# Mutating an antibody Fv against a Desulfobacterales sulfite reductase

The surface that this antibody Fv covered on sulfite reductase from Desulfobacterales had two parts: a largely acidic helix end with its adjoining loop, and a second helix, part nonpolar and part charged, that ran into a proline-containing loop. All structures and effects on binding described here were computed predictions, with nothing measured.

Target sequence, possibly one domain of the protein: MAEATFQGKTFTIDEDGFLEDYETGKCEEWIQFVKDQEGIDELNDEHRKVLNVLQDYYEKNGIAPMVRVLSKVTKFKLKHIYELFPSGPGKGACKMAGLPKPTGCV

Starting Fv: VH: EVQLVQSGAEVKKPGESLKISCKGSGYKFEYRWIGWVRQMPGKGLEWMGIIYPKNSDTRYSPSFQGQVTISADKSISTAYLQWSSLKASDTAMYYCARLKGKYLIFEFWGQGTLVTVSS VL: DIVMTQSPDSLAVSLGERATINCKSSQSLYNSDREIERLAWYQQKPGQPPKLLIYWADSRQSGVPDRFSGSGSGTDFTLTISSLQAEDVAVYYCQQAFRLPLTFGQGTKVEIK

Predicted complex (target, then binder):
Amino acid sequence: MAEATFQGKTFTIDEDGFLEDYETGKCEEWIQFVKDQEGIDELNDEHRKVLNVLQDYYEKNGIAPMVRVLSKVTKFKLKHIYELFPSGPGKGACKMAGLPKPTGCV
Amino acid sequence: EVQLVQSGAEVKKPGESLKISCKGSGYKFEYRWIGWVRQMPGKGLEWMGIIYPKNSDTRYSPSFQGQVTISADKSISTAYLQWSSLKASDTAMYYCARLKGKYLIFEFWGQGTLVTVSS
Amino acid sequence: DIVMTQSPDSLAVSLGERATINCKSSQSLYNSDREIERLAWYQQKPGQPPKLLIYWADSRQSGVPDRFSGSGSGTDFTLTISSLQAEDVAVYYCQQAFRLPLTFGQGTKVEIK
Repeated sequence: MAEATFQGKTFTIDEDGFLEDYETGKCEEWIQFVKDQEGIDELNDEHRKVLNVLQDYYEKNGIAPMVRVLSKVTKFKLKHIYELFPSGPGKGACKMAGLPKPTGCV
Repeated sequence: EVQLVQSGAEVKKPGESLKISCKGSGYKFEYRWIGWVRQMPGKGLEWMGIIYPKNSDTRYSPSFQGQVTISADKSISTAYLQWSSLKASDTAMYYCARLKGKYLIFEFWGQGTLVTVSS
Repeated sequence: DIVMTQSPDSLAVSLGERATINCKSSQSLYNSDREIERLAWYQQKPGQPPKLLIYWADSRQSGVPDRFSGSGSGTDFTLTISSLQAEDVAVYYCQQAFRLPLTFGQGTKVEIK
């Protein structure tokens, strides 16, 4: 168990840098922290659409959606999701959304 | 706006050392890979290596491994390419470039540094 | 190492006409996990650094005119300039981004006929 601090907030993270507590991670400071680590210059409406879909799905189902589901709901092809999130839907988008490390579906 | 500004042209003699620089601005420097590309006079492009400034993870082309040192000082947003002993065959244009996302594609390029090595 | 071979080595095209440059790789550049062709095209005008035109085989970089397009898959790729302009005189390079070491094609010089 490790800690990270960004803009005055402290986060508890696992060994792969994912948030350990989703309620803490659902905040703008966490999103901006991961944005910098991803090497994204600025977040746009398409980034926000992906994050919102992930958070809504997780809140309803308790797990991250499969990549095919994410792609279908956002109407973004996998190639475009990698364009938006260089580390991809799991290590990029799910992490930024504050979701726990995916266990095999993303 | 993203910019990469390289140090000025160099005229050197064989055996001399040299360190050229590439300063990045307009983005979070330490979170983006920087690569170095050589272009010998009248020739094509050759990948030399890449570095991730945050942790200094450095990957060299086999052709340049042990021939140059790639480094970065993230506190001043600057990457470096360095020779301990120049050869005449090192005469070339040297470019730095920022990679696109985490992919191995050169998105933004510096203006180049001409290195001339002659007796 | 993945060998990148361009054709032709040089090309002369009349203003307003189509220019076509081919690039072949010694191995497939298709990344099936991400559904991406790992190929880029660069333009290098005389006395200037290279400039990214096309990434992932067919995606146009921001600020690149729409007369530039990329196509192809696997090992065979094409850069097309639909209506050549005077400012398009340059050397064009393909580059595989599939694995290290990164490798470029030998370049194709485009001139006005």

Numbering runs sequentially along each chain rather than following an antibody scheme. Binder residues carry the prefix VH or VL, and all others belong to the target.

At the start, VH faced the acidic stretch from D36 to D41 and reached across to Y82 and P86, while VL lay along L78, K79, Y82 and E83. Each variant was made from the best design so far, called the baseline, and compared with it.

## VL S59->Q

Given VL S59->Q, the binder was predicted to bind far worse, and the baseline stood. The serine, in CDR-L2, had only grazed K79, yet with glutamine the complex could not be modelled with confidence. A longer side chain may have been hard to fit beside the helix, although no reliable structure was available to show this.

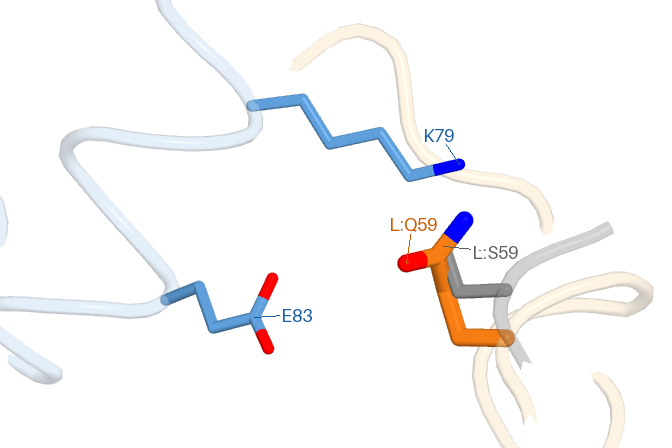
VL S59->Q near target K79 and E83, with the old side chain in gray, the new one in orange and target residues in blue. Here and below, any dashes link polar atoms that lie close in one sampled model; only those that persist from model to model count as bonds in the text.

## VL D33->V

Versus the baseline, VL D33->V bound far worse in the prediction and was dropped. This CDR-L1 aspartate had made only marginal contact with L78, and the valine variant yielded no dependable binding geometry. So faint a contact did not explain the loss. Aspartate often stabilizes turns, and a branched, nonpolar replacement may have altered the loop.

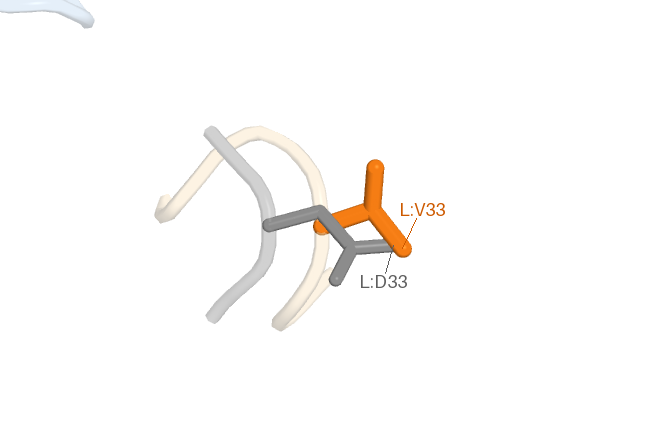
VL D33->V, with no target residue close enough to be drawn.

## VH Y103->A/VL R34->K

It seemed that VH Y103->A/VL R34->K, placed in the baseline, favored predicted binding, and both mutations were carried forward. The CDR-H3 tyrosine had rested against Y82 and P86, whereas alanine made no lasting contact. In CDR-L1, lysine lay against Y82 as arginine had. Two bulky side chains may have been crowding Y82, but neither mutation was tested alone, so the credit could not be divided.

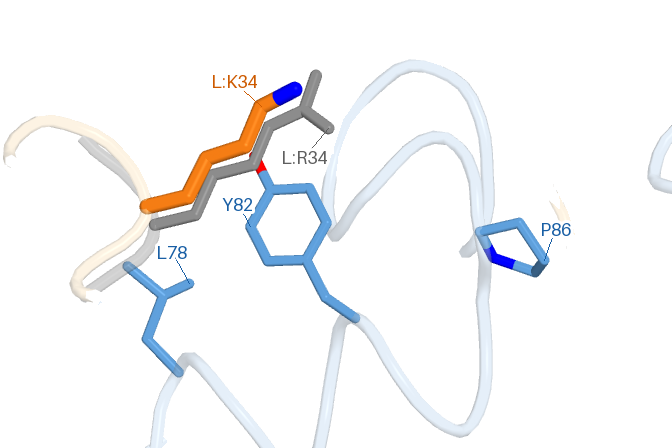
VL R34->K with target L78, Y82 and P86.

## VL I36->V

When VL I36->V was applied, predicted binding stayed about flat, so isoleucine was retained. In the baseline this CDR-L1 residue leaned on Y82. Valine, one carbon smaller, leaned on K79 instead, and neighboring VL E35 gained contact with L78. Either branched side chain apparently found adequate nonpolar surface along the helix.

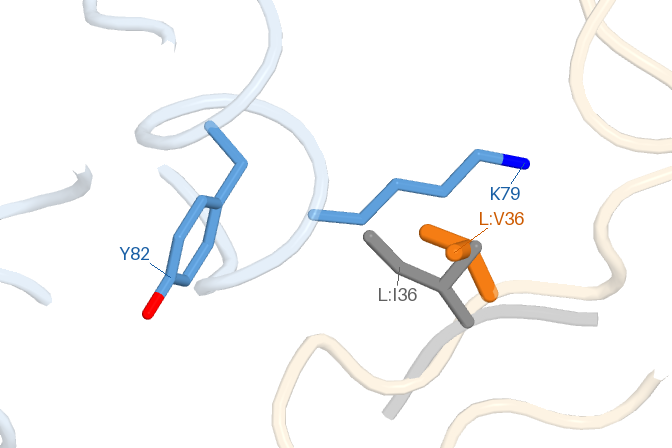
VL I36->V beside target K79 and Y82.

## VH Y52->T

With VH Y52->T, the binder was expected to bind worse, and the mutation was discarded. The CDR-H2 tyrosine had just brushed Q37, and threonine had no persistent target contact. VH K102 also lost its packing against S87, suggesting that the ring helped position nearby loops despite touching little of the target itself.

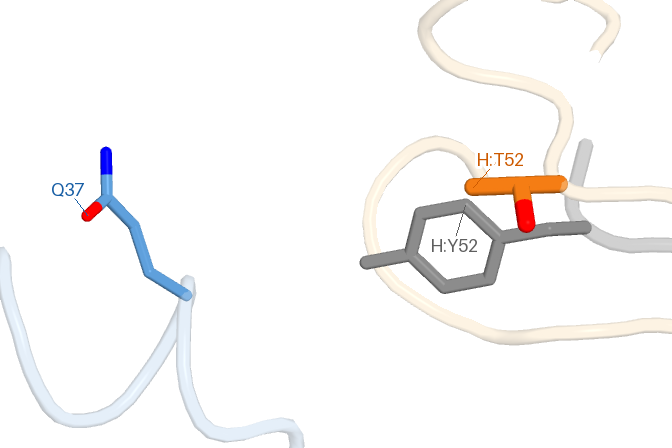
VH Y52->T near target Q37.

## VH G101->F

Compared with the baseline, VH G101->F was computed to bind worse and was not kept. Glycine in CDR-H3 had scarcely reached P86, while phenylalanine packed against both E38 and P86. However, VH K102 lost contact with S87, and VL I36 with Y82. The ring may have won its local contacts by displacing the rest of the binder.

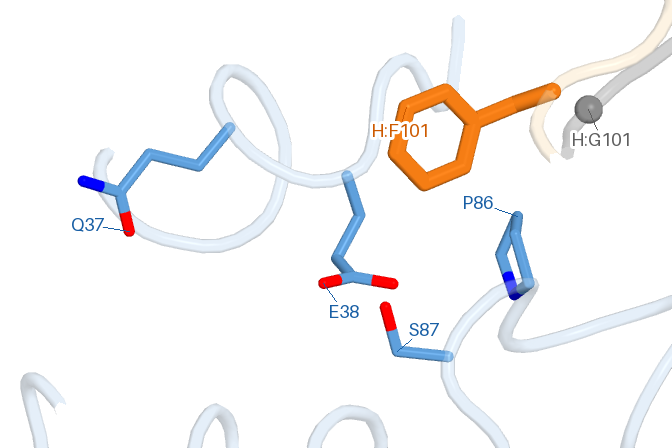
VH G101->F among target Q37, E38, P86 and S87.

## VH R32->H

VH R32->H appeared favorable to predicted binding and entered the baseline. The CDR-H1 arginine had packed on G39, hydrogen-bonded to its backbone and formed a salt bridge with D41. Histidine kept only the packing, so the contacts alone did not account for the gain. One possibility was that a compact ring suited this loop better than a long, charged chain, which is costly to immobilize and strip of water.

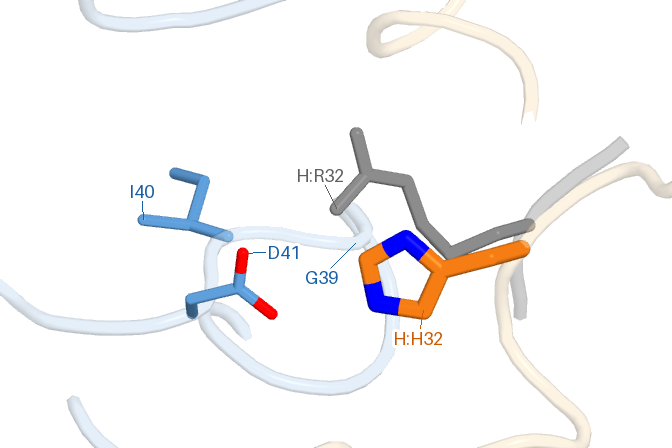
VH R32->H beside target G39, I40 and D41.

## VL Y55->H

Applying VL Y55->H left modelled binding essentially level, and the baseline was unchanged. Histidine at this framework position reproduced both the hydrogen bond and the packing that tyrosine made with E83. VH K100 also gained a salt bridge to E83, without net benefit. Either ring could evidently offer the carboxylate a hydrogen-bond donor.

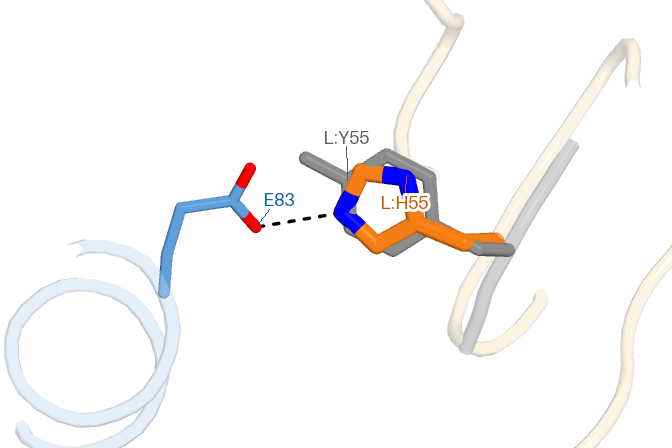
VL Y55->H with target E83.

## VH G101->V

Given VH G101->V, the binder was likely to bind worse according to the prediction, so glycine stayed. Valine pressed against G39 and P86, where glycine had barely met P86, and VL I36 again lost Y82. That a much smaller residue than phenylalanine also did harm suggested either very little room or a backbone shape that needed glycine.

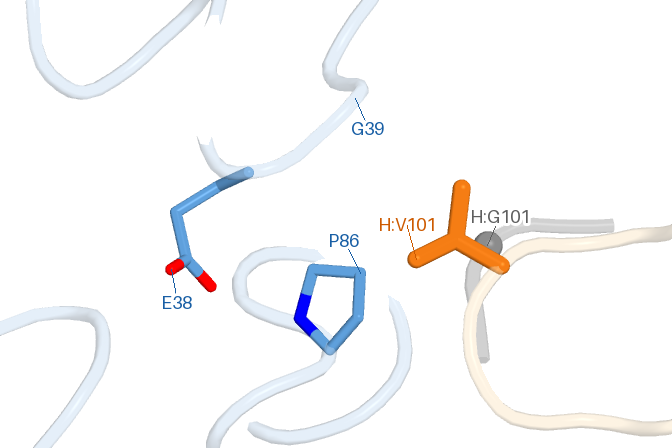
VH G101->V with target E38, G39 and P86.

## VL R38->M

Versus the baseline, VL R38->M was predicted to bind better, and it was adopted. Neither arginine nor methionine at this CDR-L1 position made steady contact with the target, but VH K102 gained packing against E38. The effect was presumably indirect: a neutral, flexible side chain may have let the adjacent loops settle more favorably.

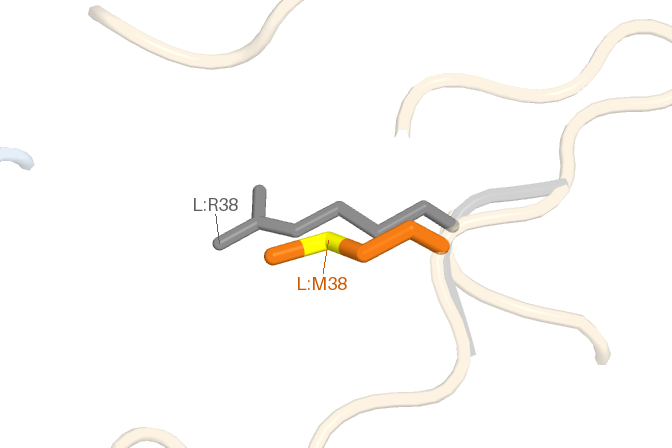
VL R38->M, with no target residue near enough to be shown.

## VH E107->Q/VL S59->T

In the baseline, VH E107->Q/VL S59->T seemed inconsequential for predicted binding, and neither mutation was kept. VH position 107, in CDR-H3, stayed clear of the target with either residue. VL S59 by now hydrogen-bonded to E83, whereas threonine lost that bond and merely skimmed K79. Meanwhile, VH K100 gained a salt bridge to E83. These changes may have offset each other, although the pairing hid their separate effects.

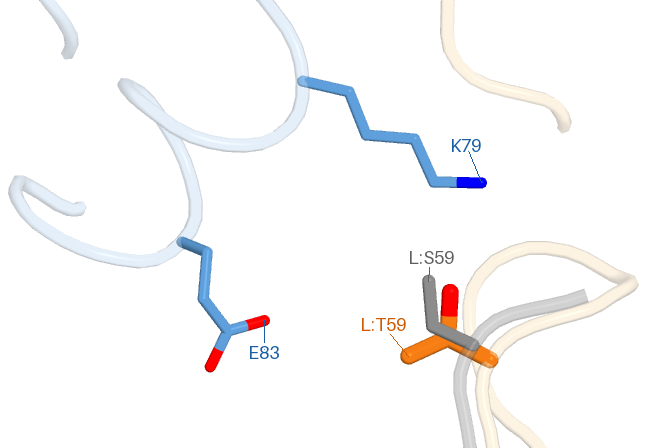
VL S59->T near target K79 and E83.

## VL Y55->H

When VL Y55->H was applied to the baseline that now carried VL M38, computed binding again held about steady, and tyrosine remained. Histidine preserved the hydrogen bond to E83 but this time lacked tyrosine's packing against it. The hydrogen bond, common to both backgrounds, was plausibly the more important interaction.

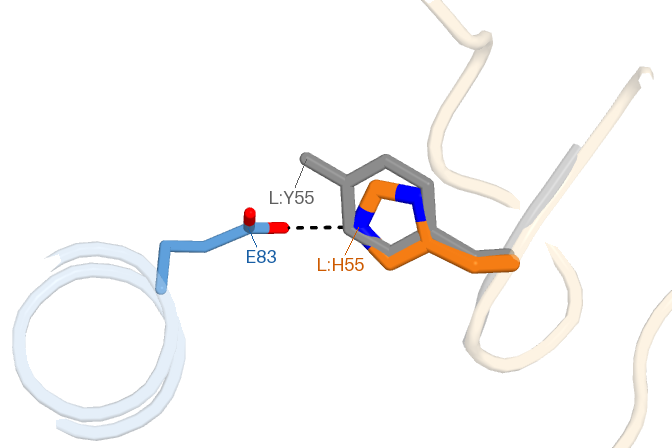
VL Y55->H next to target E83.

## VH G101->N/VL M38->N

With VH G101->N/VL M38->N, the binder was expected to bind far worse, and the pair was rejected. Unlike glycine, VH N101 hydrogen-bonded to the E38 backbone and packed on G39 and P86. VL N38, like methionine, stayed off the target. VH K102 lost contact with E38, and VL I36 with Y82. The result fitted the earlier difficulty with side chains at VH 101, but losing the methionine may also have contributed.

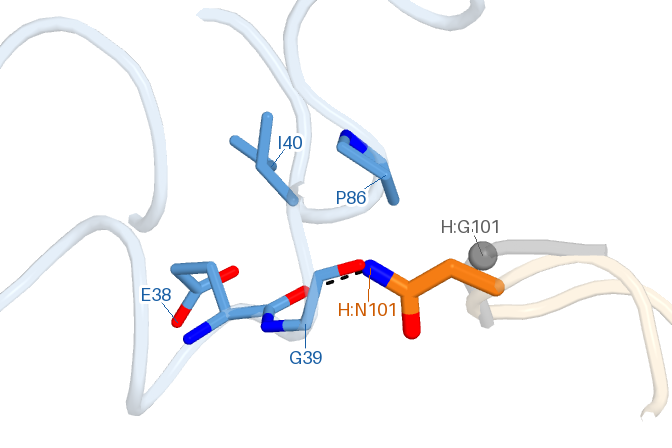
VH G101->N among target E38, G39, I40 and P86.

## VH Y31->N

Relative to the baseline, VH Y31->N bound worse in the model and was set aside. The CDR-H1 tyrosine had lain across D36 and Q37. Asparagine kept the packing on D36 and added a hydrogen bond to its backbone, but gave up Q37. Broad coverage of this helix end seemed to be worth more than the new polar bond.

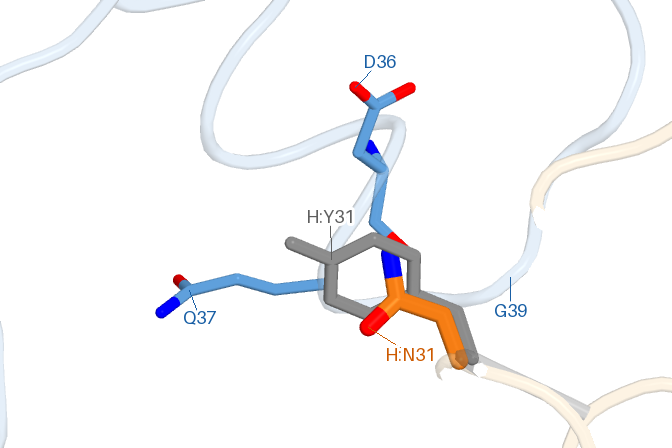
VH Y31->N with target D36, Q37 and G39.

## VH Y31->G

VH Y31->G appeared strongly unfavorable to predicted binding, so tyrosine was kept. Glycine surrendered the packing on both D36 and Q37, leaving only a glancing contact with G39. The decline from tyrosine through asparagine to glycine tracked the loss of side-chain surface, though added loop flexibility could also have played a part.

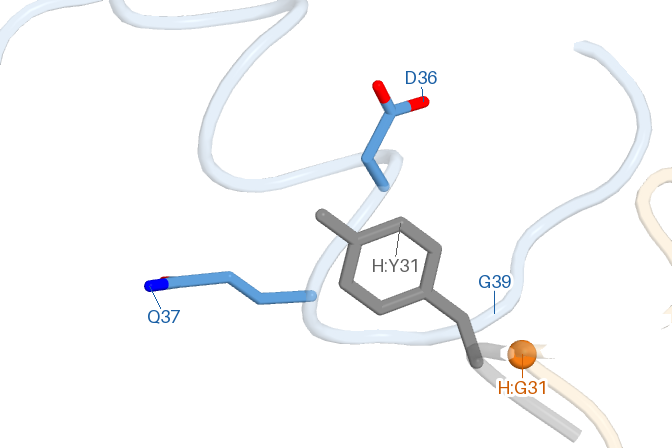
VH Y31->G near target D36, Q37 and G39.

## The resulting design

The best design carried VH R32->H/Y103->A and VL R34->K/R38->M. It was predicted to bind far better than the starting Fv, with a confidently modelled interface.

Final Fv: VH: EVQLVQSGAEVKKPGESLKISCKGSGYKFEYHWIGWVRQMPGKGLEWMGIIYPKNSDTRYSPSFQGQVTISADKSISTAYLQWSSLKASDTAMYYCARLKGKALIFEFWGQGTLVTVSS VL: DIVMTQSPDSLAVSLGERATINCKSSQSLYNSDKEIEMLAWYQQKPGQPPKLLIYWADSRQSGVPDRFSGSGSGTDFTLTISSLQAEDVAVYYCQQAFRLPLTFGQGTKVEIK

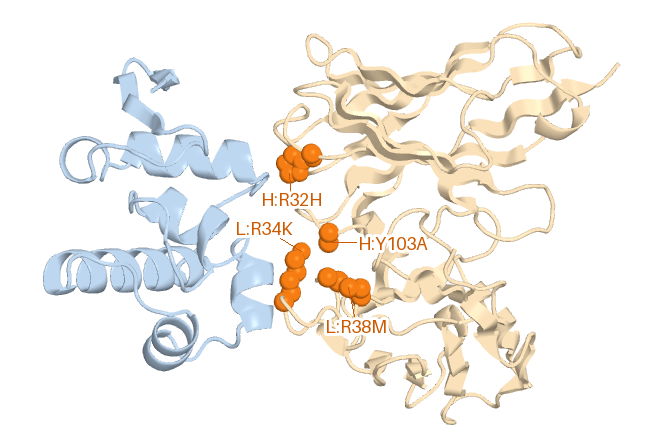
The whole final complex, with the target in pale blue, the binder in pale orange and side chains that differ from the start as orange spheres.

## What the predictions favor against this target

On the acidic stretch, the predictions favored a broad aromatic ring at VH 31 over D36 and Q37, and histidine rather than arginine at VH 32 against G39. VH K28 and VH R98 supplied salt bridges to D36 and D41, and VH K102 packed on E38 and P86, although these three positions were never varied.

On the second helix, the preferred design placed a branched nonpolar residue at VL 36 and a hydrogen-bonding ring, tyrosine or histidine, at VL 55 opposite E83. VL K34 lay against Y82, favored as a pair with VH A103, and VL S59 offered E83 a small hydroxyl group. Among the unvaried residues, VL W56 spanned K79, Y82 and E83, VL D58 paired with K79, and VL E35 rested on L78.

At the margins, the predictions favored keeping VH G101, VH Y52 and VL D33, with methionine at VL 38. They argued against adding a side chain at VH 101, shrinking VH 31 or placing glutamine at VL 59. Extra contacts alone were a poor guide, since every replacement of VH G101 touched more of the target locally and every such variant was predicted to bind worse.